# Reading a minibinder interface on a winged helix-turn-helix protein

The target is a winged helix-turn-helix domain-containing protein from Eubacteriales, possibly shown here as just one domain.

Target sequence: GRKIDFTNKEYDLLVYLAEHQGRVISREELLDRVWGYEYVGDCRTVDIHVRRVRKKLDEDKNSSIIETVFGVGYKLV

The starting design is an 82-residue minibinder: SNMSESERLRYLFQEGLEAAGEASVAEIKLILVFLAHARKQGLEPTIEDVEKLIEMYRENPGKSIDELIAEMIEELRRRKNQ

Modelled complex:
């Protein structure tokens, strides 16, 4: 069967969004909770990982489980 | 068990995807949300629970994934109380 290979951070991102399904989570919260408070990287790290997850999941352009809420953050629908 | 909770969740997710074969996005979401909600509630699903969830979804395509997840979560709660 088809195998999707998410990195550990991609899994952690997906799990956090799923635990808060339906709630919009800010990029700052995702960075803090998924990468940790001591992580000194850019919030754009979150955007990059969301894009990678979407690419792995969305071989079909008509389906996506992560919604971008512009100016606010991301939500698992 | 010596495996961290996070490592166990990733393992179950990977094994669930493998068990599903060519999983649809809906089935990927089904497994993900089930495991996330179970962990949030301190429940410990097994790979057999994930396999059963996939089977239930495939046998009942008109039933929502939210309903199926809720049913499995309630079953896990009942087992924990025994």

The site spans the target's N-terminal loop (I4, F6), the following helix (Y11, L14, V15, A18), and later residues including L57, I65, L76 and V77. The binder meets it with its first two helices. All structures and changes in binding here are computed, not measured.

## 1. R10W and K29E

With R10W and K29E, predicted binding is greatly weakened relative to the starting design. Binder R10 forms a hydrogen bond with target N8 and a salt bridge with D12. Tryptophan gives up both, though it bonds to the target's F6 backbone. Binder E29 stays against target I65 but loses lysine's hydrogen bond to the V77 backbone. Either loss could be responsible.

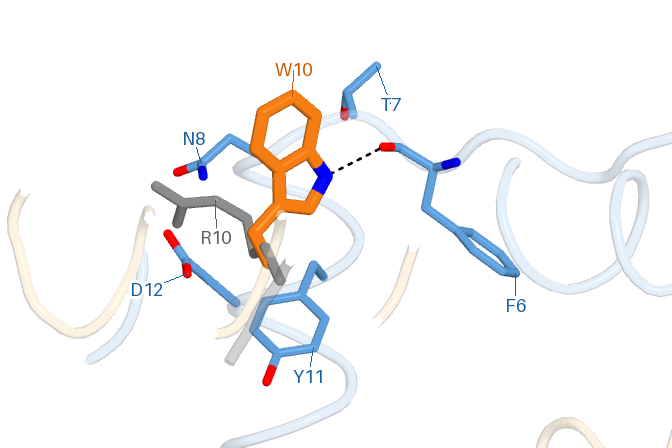
R10W, with the old side chain gray, the new one orange, and target F6, T7, N8, Y11 and D12 blue. Throughout, dashed lines are the polar contacts of just the one model drawn; the text follows the consensus of the predictions, so the two can differ.

## 2. F13E and D66E

F13E with D66E is predicted to be highly detrimental to binding. Binder F13 rests against target F6 and Y11, whereas glutamate keeps only Y11. The binder shifts and its R10 salt bridge breaks. Position 66 only grazes target Q21 either way, so the likelier cause is a charge replacing a ring among hydrophobic neighbors.

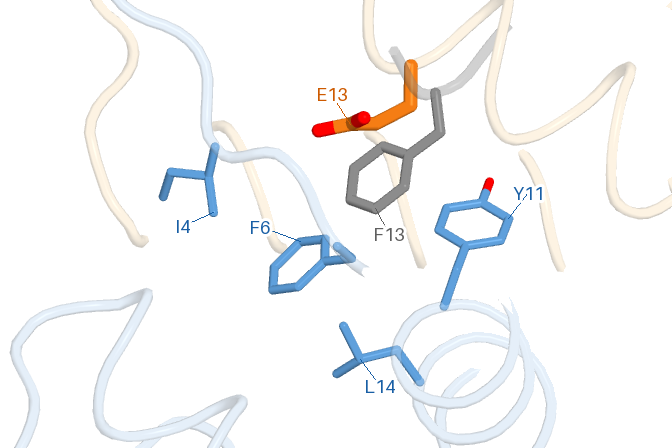
F13E beside target I4, F6, Y11 and L14.

## 3. S6R and F13W

S6R and F13W probably leave the binder holding less tightly, according to the prediction. Binder W13 retains target F6 and Y11 and adds L14, while R6, replacing a serine with no steady contact, brushes target D12, R33 and V34. These contacts do not explain the decline.

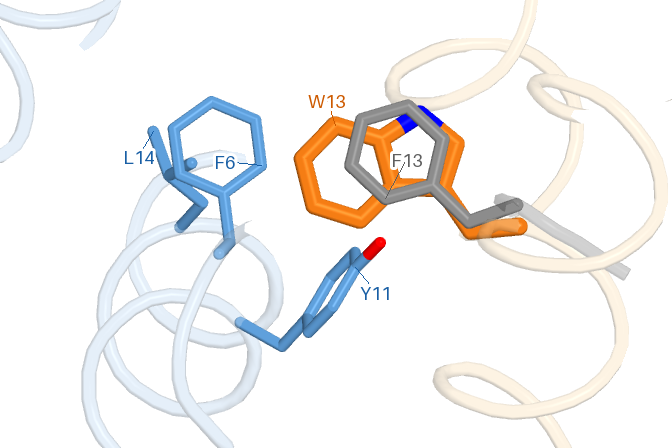
F13W beside target F6, Y11 and L14.

## 4. F13Y and G21E

For F13Y with G21E, predicted binding is weakened relative to the best design so far, still the start. Binder Y13 keeps target Y11 but exchanges F6 for V15, perhaps because its hydroxyl needs a different placement. Binder position 21 makes no steady contact, though replacing a loop glycine could affect the fold.

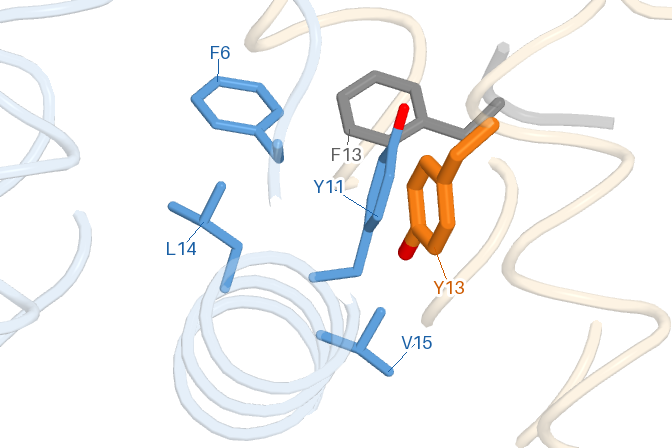
F13Y among target F6, Y11, L14 and V15.

## 5. R10Q and K29E

R10Q with K29E is expected to harm binding severely. The shorter, neutral Q10 keeps only target Y11, losing N8 and D12. Binder E29 finds a hydrogen bond to target Q21 but again loses the V77 backbone. Because designs 1 and 5 share K29E, neither reveals the separate cost of replacing arginine.

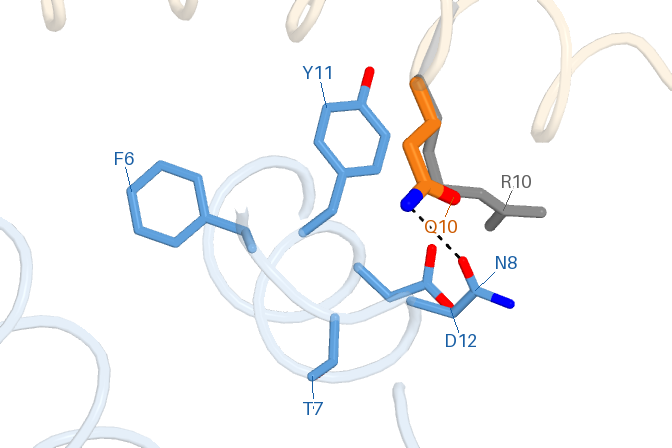
R10Q near target F6, T7, N8, Y11 and D12.

## 6. F13W and V33F

F13W and V33F leave the binder with a much looser predicted hold. Binder W13 again adds target L14, and F33 extends valine's contact with target Q21 to I65 and L76. The extra bulk may fit poorly, but the contacts themselves show no fault. Touching more residues does not guarantee a better design.

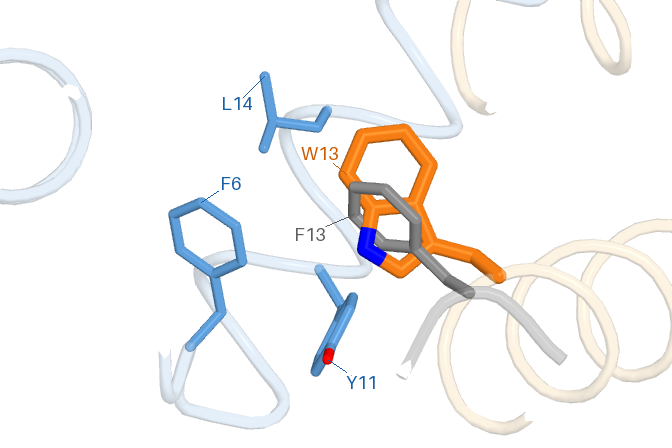
F13W with target F6, Y11 and L14.

## 7. L17F and K29N

With L17F and K29N, predicted binding falls sharply. The binder cannot be placed reliably, so there are no new contacts to read. Originally, binder L17 skims target I4 and K29 reaches I65 and V77. Asparagine may be too short for that span, or the new ring may be disruptive.

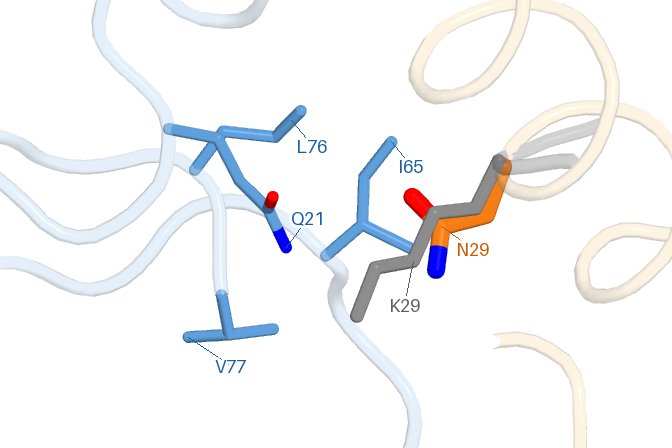
K29N near target Q21, I65, L76 and V77.

## 8. F13L and E22P

F13L with E22P is predicted to be very damaging to binding. Binder L13 keeps target Y11 but loses F6, suggesting that hydrophobicity alone cannot replace phenylalanine's shape. Binder P22 sits against target G1, which glutamate only grazed, but proline also constrains the loop and may share the blame.

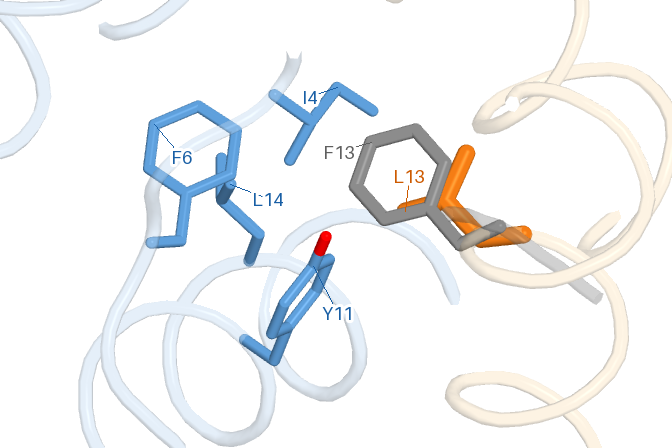
F13L beside target I4, F6, Y11 and L14.

## 9. R10L and L32G

R10L and L32G are expected to leave the binder attached far less tightly. Binder L10 still touches target N8 and Y11 but cannot make arginine's polar bonds. Binder L32 covers target L14, V15 and A18, whereas glycine hardly reaches A18, and the binder shifts. Glycine probably leaves a hydrophobic gap and may also destabilize the helix.

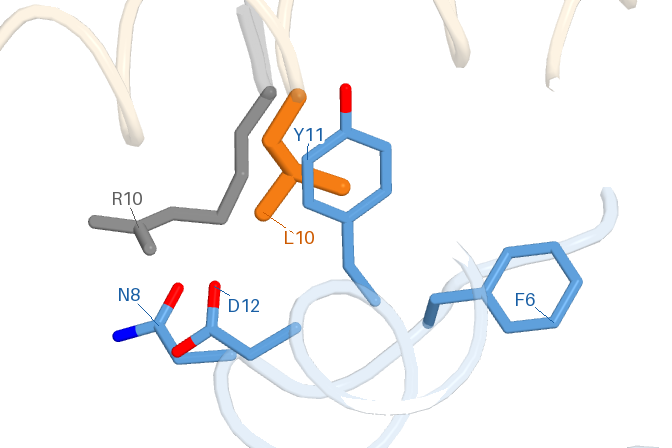
R10L near target F6, N8, Y11 and D12.

## 10. Q14N and L17R

For Q14N with L17R, predicted binding is much weakened. Binder N14 hydrogen-bonds to target Y11, which glutamine simply leaned against, and R17 bonds to the target's I4 backbone. Meanwhile, binder I28 loses target L57. The new bonds may not repay that loss, since polar groups must shed water to form them.

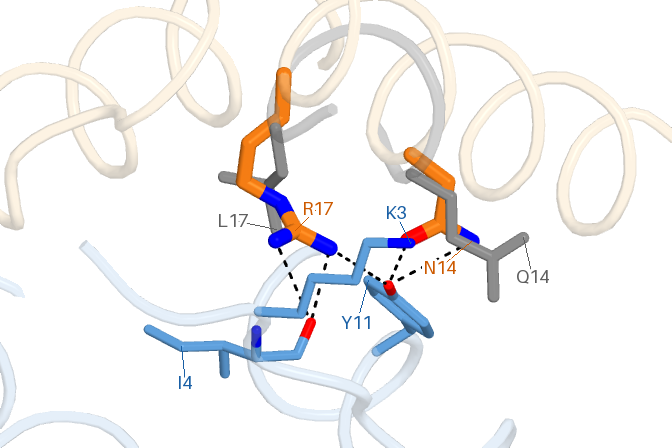
L17R and Q14N with target K3, I4 and Y11.

## 11. V25K and R39Q

V25K with R39Q is predicted to benefit binding. Binder V25 touched target L57, while the longer lysine lies along S63, S64 and I65. Binder Q39 gives up arginine's salt bridge with target E19.

The binder shifts: its R10 trades the D12 salt bridge for a hydrogen bond to the target's F6 backbone, and its Q14 gains target I4 and D5. This new seating may explain the gain, though neither substitution can be credited alone. Both carry forward in the best design so far.

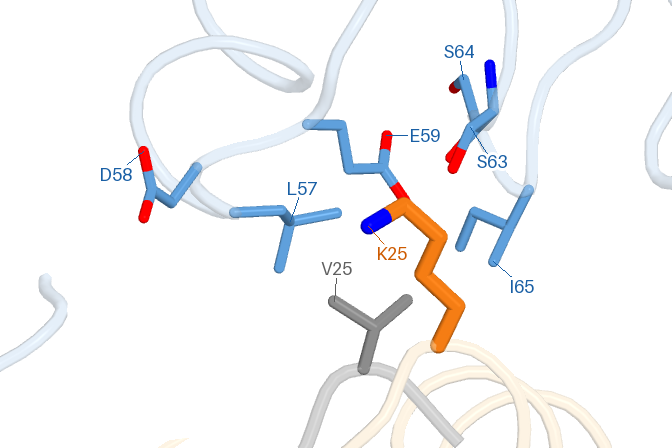
V25K beside target L57, E59, S63, S64 and I65.

## 12. I28V and L32V

I28V and L32V leave predicted binding about as tight as in design 11. Binder V28 keeps target L57 and adds F6, while V32 keeps L14 and A18 but swaps L76 for V15. The binder shifts, and its R10 regains target D12 at the cost of hydrogen bonds to F6 and N8. Smaller hydrophobic side chains seem tolerable here, but neither is kept.

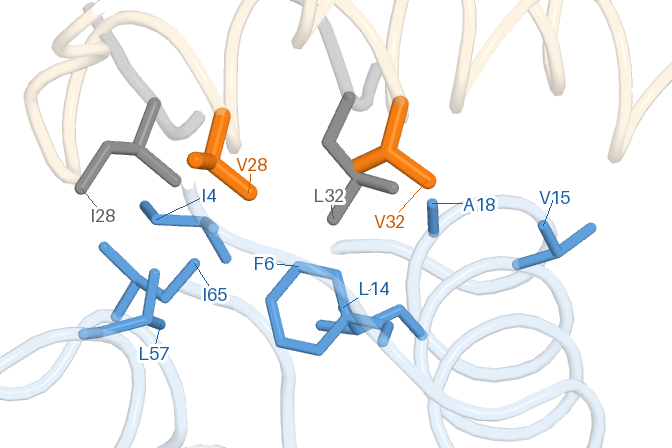
L32V and I28V among target F6, L14, V15, A18 and L57.

## 13. Q14E and V33I

With Q14E and V33I, predicted binding improves relative to design 11. Binder E14 preserves glutamine's contacts with target I4, D5 and F6, including the F6 backbone hydrogen bond, despite placing a negative charge near D5. Binder I33 settles against target L76, which valine only brushed. That closer hydrophobic fit is a plausible but untested explanation. Both substitutions join the best design so far.

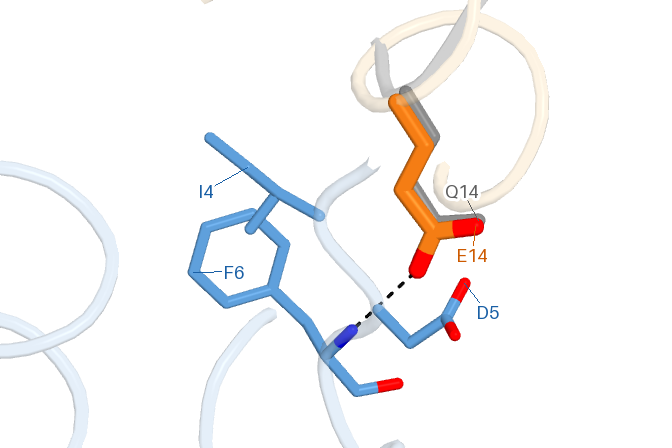
Q14E beside target I4, D5 and F6.

## 14. E14K and L32E

E14K with L32E is expected to be strongly detrimental relative to design 13. No trustworthy arrangement of the complex emerges. Lysine might seem a good partner for target D5, but it cannot accept a backbone hydrogen bond as glutamate can. Binder E32 would also put a charge against target L14, A18 and L76, where burying it is probably costly.

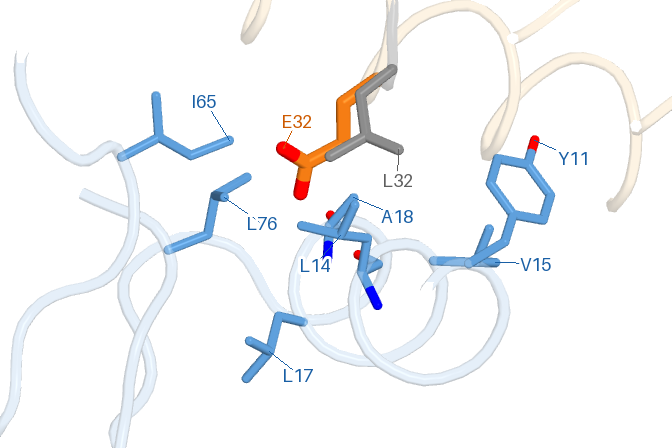
L32E laid onto the earlier design's pose, among target Y11, L14, V15, A18 and L76.

## 15. R10T and F13Y

R10T and F13Y leave the binder gripping far less tightly than design 13 in the prediction. Its placement is too uncertain to interpret. Threonine is probably too short to reproduce binder R10's hydrogen bonds to target F6 and N8, and tyrosine adds a hydroxyl where binder F13 meets target F6, Y11 and L14.

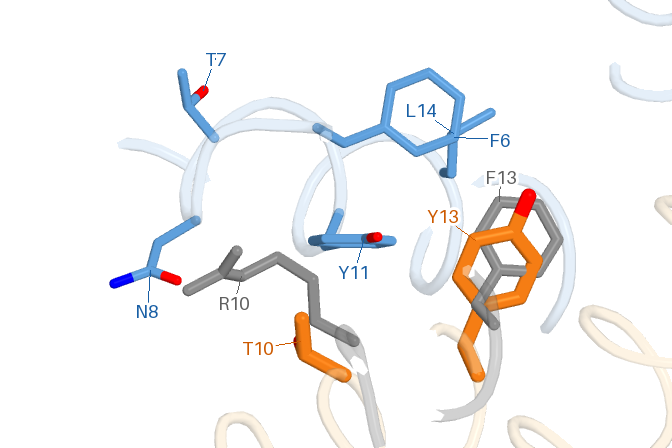
R10T and F13Y with target F6, T7, N8, Y11 and L14.

## 16. L9S and Q41L

For L9S with Q41L, predicted binding improves relative to design 13. Binder L9 only leaned against target Y11. Serine keeps that contact and adds hydrogen bonding through both side chain and backbone, plausibly suiting tyrosine's hydroxyl. Binder position 41 has no steady target contact before or after, although an indirect contribution remains possible. Both substitutions are kept.

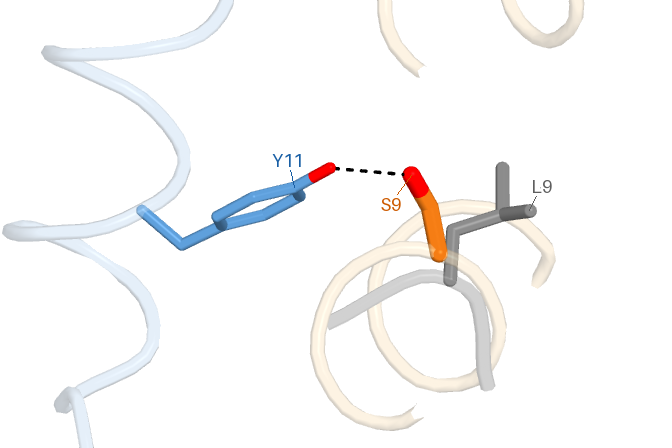
L9S beside target Y11.

## What the target wants from a binder

Design 16 is the best overall, with a confidently modelled interface and far better predicted binding than the start. It carries L9S, Q14E, V25K, V33I, R39Q and Q41L.

Final sequence: SNMSESERSRYLFEEGLEAAGEASKAEIKLILIFLAHAQKLGLEPTIEDVEKLIEMYRENPGKSIDELIAEMIEELRRRKNQ

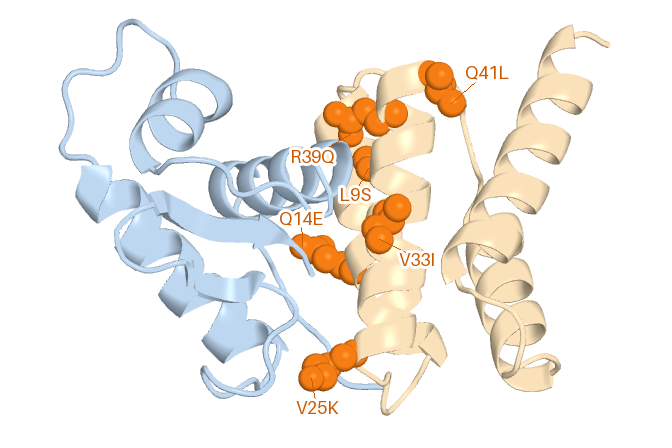
The final complex, with the target pale blue, the binder pale orange, and side chains that differ from the start as orange spheres.

Because substitutions came in pairs, preferences at single positions are inferences. On the binder's first helix, the predictions favor phenylalanine at 13 against target F6, Y11 and L14, surrounded by hydrogen-bonding residues. These are serine at 9 for target Y11, arginine at 10 for N8 and the F6 backbone, and an acceptor such as glutamate at 14 for that same backbone. Binder S6 also bonds to target D12, and L17 rests against F6.

On the second helix, they favor aliphatic side chains at 28, 32 and 33 against target L57, L14, A18 and L76. Long lysines suit position 25, along target S63 and I65, and position 29, which reaches the V77 backbone. The starting salt bridges to target D12 and E19 appear dispensable.

The predictions discourage replacing binder R10, F13 or K29, putting glycine or a charge at 32, and introducing large side chains at 17 or 33 simply to gain contacts.